Substitutions in a minibinder against a DUF3726 protein

The target is a DUF3726 domain-containing protein from Rhodobacterales: MIYSLNEIEALARKAARGSGLSWGLAEEAGKAVRWLCANGFQGTELLTKLLSANDGKPYSDLAPQQIDDVWRARSGMLCPIILGALICDRADELGRGEPIKVGEVAMPLMLAPFASHAARSAGVTVTLEWQGAKLTLDGGAPGVQGDEAALHAARTTSVTLSQTDAAIFRSVPTERGRQLTPEILKTLEAFAQRTYAPATEASRAGAGAETDDD

The starting minibinder is: MAEFLLSHPGVDDEESYEAAKRAFRKEAKRLGSPISLSAFVRVLSYLEEGDERFTDNFIRRYVLR

Backbone model:
Amino acid sequence: MIYSLNEIEALARKAARGSGLSWGLAEEAGKAVRWLCANGFQGTELLTKLLSANDGKPYSDLAPQQIDDVWRARSGMLCPIILGALICDRADELGRGEPIKVGEVAMPLMLAPFASHAARSAGVTVTLEWQGAKLTLDGGAPGVQGDEAALHAARTTSVTLSQTDAAIFRSVPTERGRQLTPEILKTLEAFAQRTYAPATEASRAGAGAETDDD
Amino acid sequence: MAEFLLSHPGVDDEESYEAAKRAFRKEAKRLGSPISLSAFVRVLSYLEEGDERFTDNFIRRYVLR
Repeated sequence: MIYSLNEIEALARKAARGSGLSWGLAEEAGKAVRWLCANGFQGTELLTKLLSANDGKPYSDLAPQQIDDVWRARSGMLCPIILGALICDRADELGRGEPIKVGEVAMPLMLAPFASHAARSAGVTVTLEWQGAKLTLDGGAPGVQGDEAALHAARTTSVTLSQTDAAIFRSVPTERGRQLTPEILKTLEAFAQRTYAPATEASRAGAGAETDDD
Repeated sequence: MAEFLLSHPGVDDEESYEAAKRAFRKEAKRLGSPISLSAFVRVLSYLEEGDERFTDNFIRRYVLR
């Protein structure tokens, strides 16, 4: 079943929030999944795997412990949503030609929308690279190298993000990224359900708020 | 703007989150601030998670310089 990008973004935001990500990171996750799907990647599958793998883990386990030479989690793998937000905060460093090197990351393709945003913010082109995969990013449609399995890897031991002068040979996206299986939809809706108020509470909140707020 | 970002109360539901975004847009417009809404929501996330290292780094990079 093919979904609109608006539907995908909304579902991804709600699922990310339901999994325990803050409201701001959940909003960023929604945008990231939308970007992946718009460019023909399996963004909803990546999010489903990520949220399932991280379920019950505190932010402190998933964020970089240090941001000096190589960024690493305290233990285990970095969350690409948390890491992607931090990369955006350093867009000016990328623009000055300073690379970002990180250790083990879950679902590294999920970094691409954040890296693309950072590249646009800095007015440069960047490469995002891990074993078997390389993306060239400037805020527009990405240049993509690597087979499907390497691009959609569940983990990688390291990632490098750096400025490049390389020309981008842009991919033509397919609608495949907007296709959701019943299993993916069910899992993301289950995460999203964790954020909903009970029906009676939602009814009371909406009784004058949605349509009658000045 | 640095004072607005640092003084923001915690966000614990969707209503307060949307209110914080509205307050930021109003303040940014009043000050002519170049800080994007995307940058602001990342700061809110660091505050919600208690990650002051990244909040301090962001403010030094984008607000104070």

All structures and binding effects here are computed, not measured.

Is binding lost with Glu48Phe? Yes, predicted binding falls sharply. Glu48, in the binder's third helix, rests against target Ser22 and hydrogen bonds to the backbone of Trp23. With phenylalanine, the binder cannot be placed reliably, perhaps because this spot needs a polar side chain.

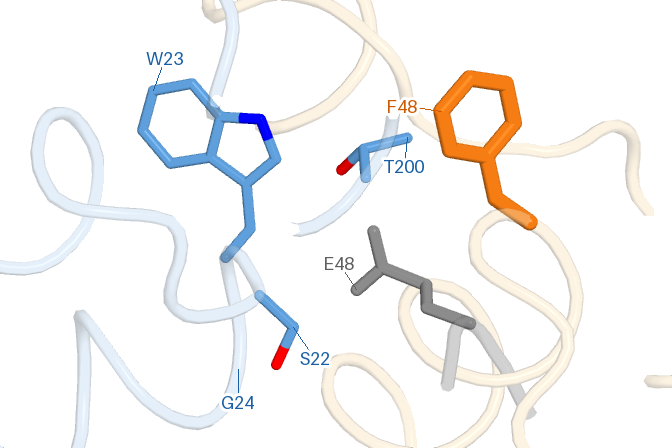
Glu48Phe near target Ser22, Trp23 and Gly24, with the old side chain gray, the new one orange and target residues blue. These views use one predicted model apiece and draw its polar contacts as dashes; the text counts only contacts that most of the models share.

Is Tyr17Phe bad news for binding? No, the prediction is good news, and this variant becomes the running best. The ring, in the second helix, gives up a hydrogen bond to target Glu27 but still lies against Trp23, Gly24 and Glu27, and now reaches Arg13. Packing seems to matter more here than the hydroxyl.

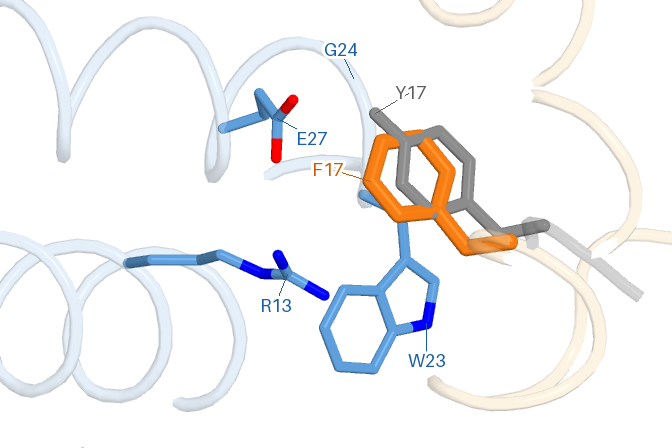
Tyr17Phe with target Arg13, Trp23, Gly24 and Glu27.

How does Phe54Tyr rank against the running best? About level in predicted binding, so Phe54 stays. This fourth-helix ring touches target Pro64, Ile67 and Leu86. Tyrosine trades the Pro64 packing for a hydrogen bond to that residue's backbone, apparently an even exchange.

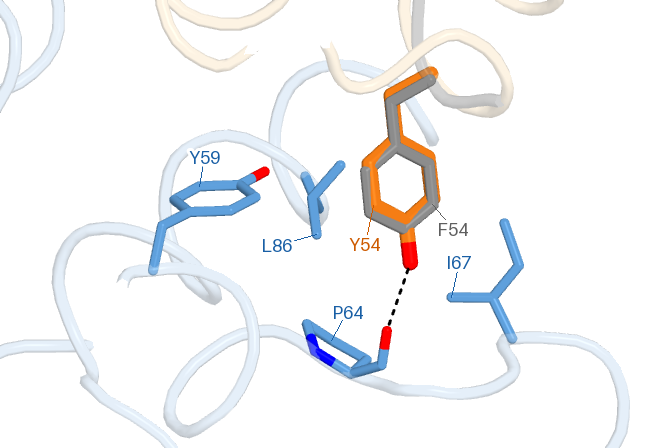
Phe54Tyr with target Pro64, Ile67 and Leu86.

How is binding affected by Val41Leu/Phe58Arg? Very negatively, in the prediction. In the third helix, Leu41 keeps valine's contacts with target Gly24 and Glu27 but loses Glu28. In the fourth, Phe58 only grazes target Asp89, whereas Arg58 presses against it and brings positive charge near Arg90. The binder shifts, and either crowding or repulsion could be responsible.

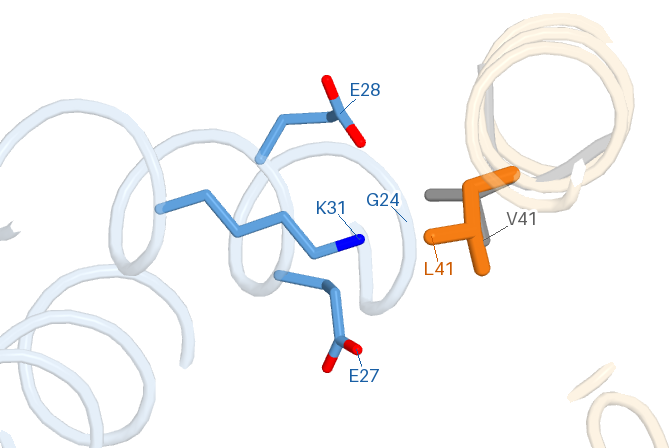
Val41Leu with target Gly24, Glu27, Glu28 and Lys31.

Is binding lost with Asp13Ile? Yes, computed binding declines steeply, and the binder's placement becomes uncertain. Asp13 sits in a loop and only brushes target Trp23, so its contacts do not explain the loss.

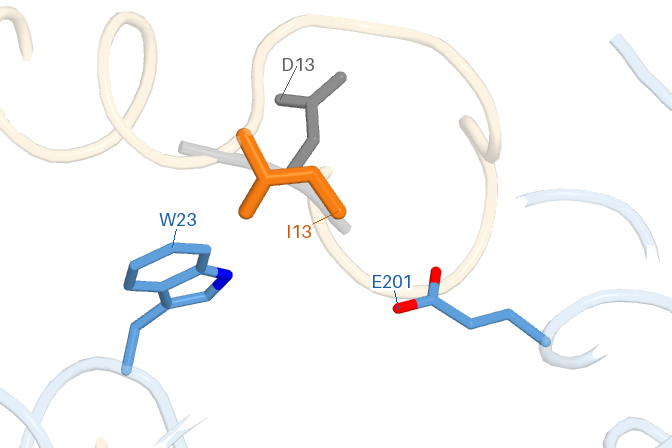
Asp13Ile with target Trp23 and Glu201.

Is Ser45Gly bad news? No, it is good news for predicted binding, and it joins the running best. Ser45, in the third helix, touches target Gly24 and Leu25 and hydrogen bonds to Ser22 and the Leu25 backbone. Glycine bonds only to Ser22, through its own backbone. Removing the side chain may let the helix settle more snugly, since binder Tyr46 gains contacts with target Ala85 and Leu86. Binder Glu14 also picks up a hydrogen bond to target Tyr196.

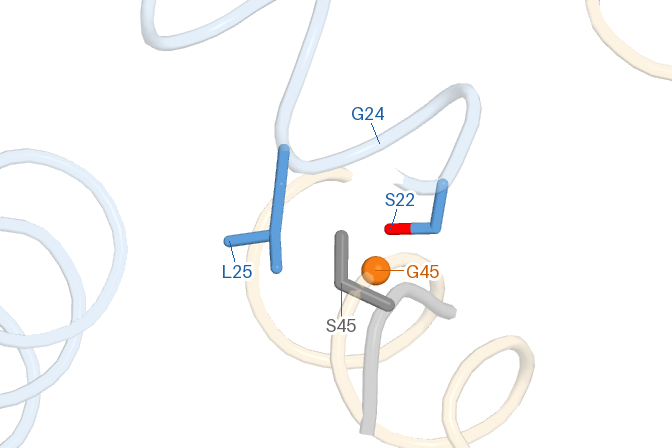
Ser45Gly with target Ser22, Gly24 and Leu25.

Where does Asp51Asn rank? Far below the running best in modelled binding. Asp51, in the loop after the third helix, packs against target Tyr59 and hydrogen bonds to it, while asparagine hardly reaches it. Binder Gly45, Tyr46 and Glu48 lose hydrogen bonds too. The charged carboxylate, a stronger acceptor than the amide, may anchor this whole stretch.

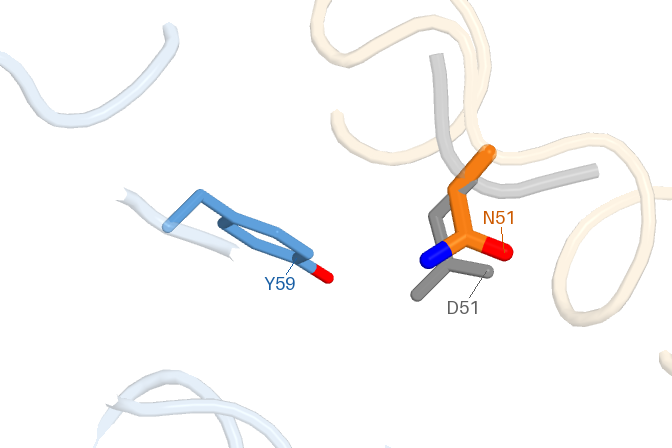
Asp51Asn with target Tyr59.

How does Glu49Thr affect binding? Negatively, by the prediction. From the third helix, Glu49 hydrogen bonds to the side chain and backbone of target Ser22 and lies against Leu25 and Tyr59. Threonine keeps only Tyr59, probably because it is too short to span the gap.

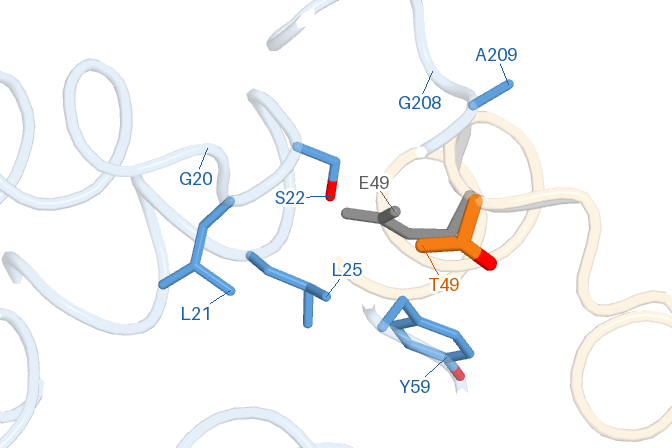
Glu49Thr with target Ser22, Leu25 and Tyr59.

Is binding lost with Tyr46Phe? No, predicted binding is roughly preserved, though Tyr46 is retained. This third-helix ring loses its hydrogen bonds to the backbone of target Ile82 and Leu86, but still meets Leu25, Ala85 and Leu86 and adds Tyr59. The extra packing may offset the missing hydroxyl.

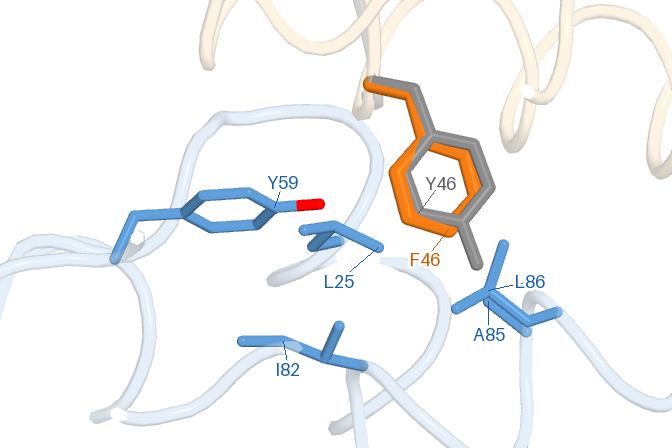
Tyr46Phe with target Leu25, Tyr59, Ile82, Ala85 and Leu86.

Does Asn57Asp spell bad news? No, computed binding improves, making this the running best. Asn57, in the fourth helix, skims target Asp89 and Arg90. Aspartate is much the same size but negatively charged, and its salt bridge to Arg90 plausibly explains the gain, even as binder Glu14 lets go of target Tyr196.

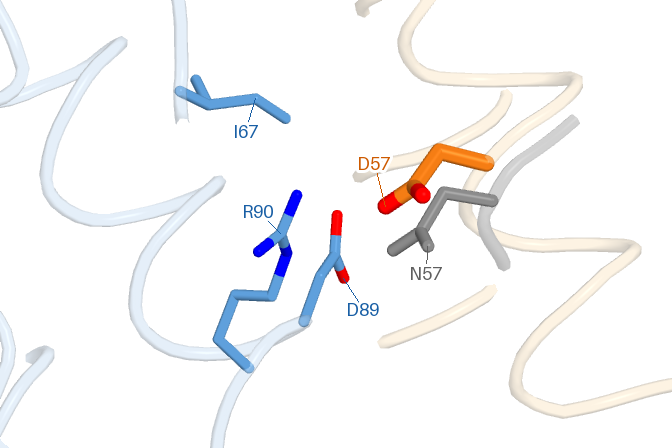
Asn57Asp with target Asp89 and Arg90.

How should Phe17Met be ranked? Below the running best in predicted binding. Phenylalanine covers target Arg13, Trp23, Gly24 and Glu27, while methionine touches only Trp23. The salt bridge from binder Glu18 to target Arg13 also disappears. A flexible chain seems a poor substitute for a broad, flat ring.

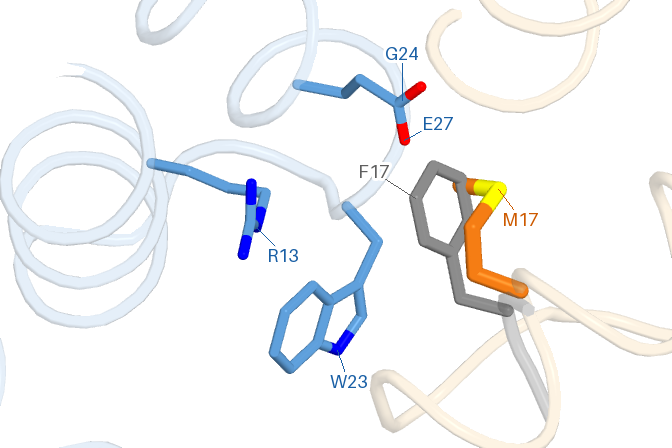
Phe17Met with target Arg13, Trp23, Gly24 and Glu27.

How is binding affected by Val43Phe/Glu48Gln? Positively, in the prediction, and both third-helix substitutions are carried forward. Neither residue at position 43 makes lasting contact with the target. Gln48 keeps glutamate's contact with target Ser22 and its hydrogen bond to the Trp23 backbone, but drops the Trp23 packing and the bond to Gly24. These contacts do not explain the gain, and neither substitution can be credited alone.

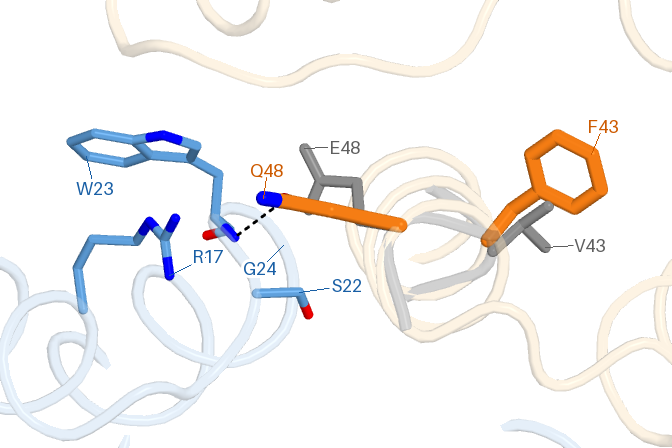
Val43Phe/Glu48Gln with target Arg17, Ser22, Trp23 and Gly24.

Is binding lost with Arg53Pro? Yes, it is expected to decline. Arg53, in the fourth helix, hydrogen bonds to the backbone of target Pro64 and Gln65. Proline cannot donate such bonds, makes no consistent contact and may also disturb the helix.

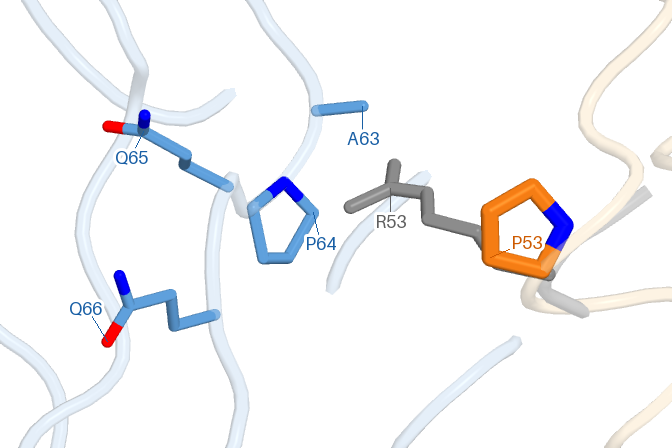
Arg53Pro with target Pro64 and Gln65.

Is Asp13Ser bad news? The prediction is neither good nor bad, and Asp13 stays. Both residues merely graze target Trp23, although serine lets binder Val11 pack against it. Given the isoleucine result, this loop may prefer a small or polar residue.

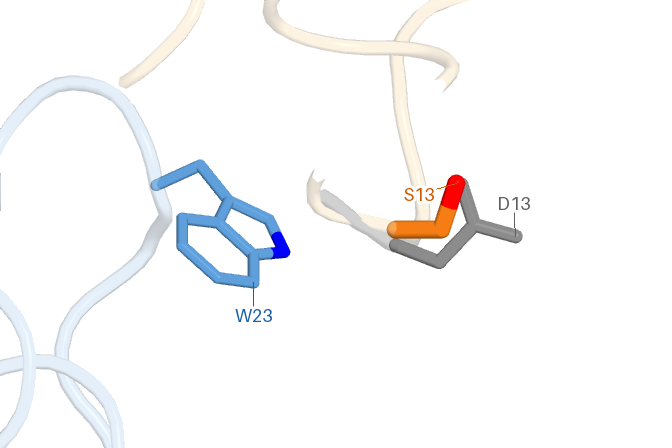
Asp13Ser with target Trp23.

Where does Asp13Ala/Phe17Gln stand? Below the running best in computed binding. Ala13, like aspartate, scarcely meets target Trp23. Gln17 still touches Trp23 and hydrogen bonds to Glu27 and the Gly24 backbone, but lacks the ring's wider packing, and binder Glu18 again loses target Arg13. The resemblance to methionine points toward position 17, though alanine may contribute.

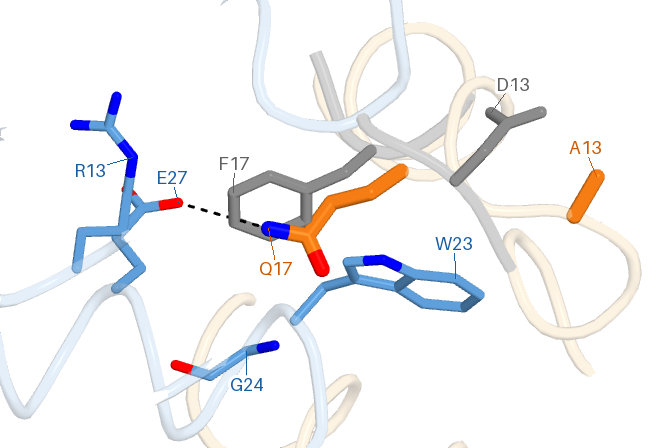
Asp13Ala/Phe17Gln with target Arg13, Trp23, Gly24 and Glu27.

How is binding affected by Phe54His? Hardly at all, by the prediction, so Phe54 remains. Either ring rests on target Leu86, although with histidine binder Arg53 loses its hydrogen bond to target Pro64. As with tyrosine, a different ring appears to serve.

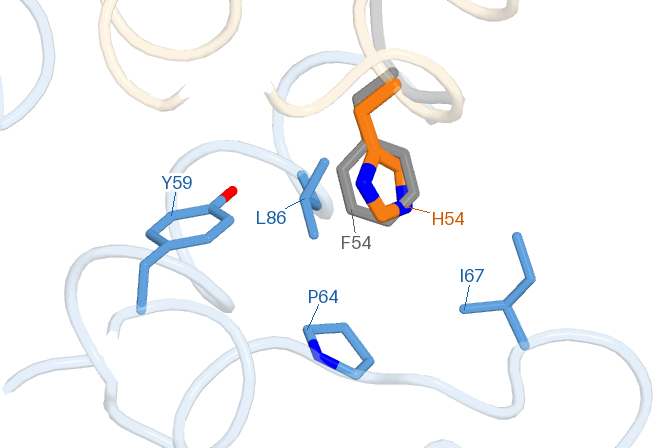
Phe54His with target Pro64, Ile67 and Leu86.

The best design overall carries Tyr17Phe/Val43Phe/Ser45Gly/Glu48Gln/Asn57Asp. Its interface is confidently modelled, and it is predicted to bind far better than the starting design: MAEFLLSHPGVDDEESFEAAKRAFRKEAKRLGSPISLSAFVRFLGYLQEGDERFTDDFIRRYVLR

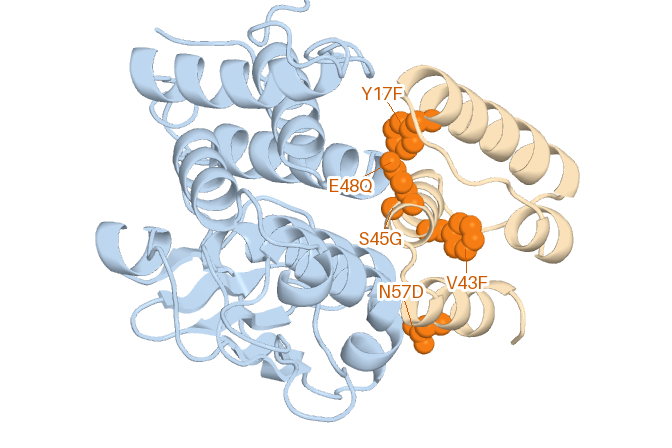
The final complex, with the target pale blue, the binder pale orange and side chains that differ from the start as orange spheres.

Against this target, the predictions favor phenylalanine at binder position 17, spread over the patch around target Trp23. In the third helix they favor glycine at 45 and long polar side chains at 48 and 49, which hydrogen bond to target Trp23 and Ser22. Gln48 is supported only in combination with Phe43. Further along the binder, they favor aspartate at 51 for target Tyr59, arginine at 53 for the backbone of the target's Pro64 loop, and aspartate at 57 opposite target Arg90. The binder's rings at 46 and 54, both beside target Leu86, tolerate the aromatic swaps tried.

The predictions argue against methionine at 17, isoleucine at 13, phenylalanine at 48, threonine at 49 and proline at 53, and against the pairs Val41Leu/Phe58Arg and Asp13Ala/Phe17Gln. At position 51, they disfavor even the small step from aspartate to asparagine.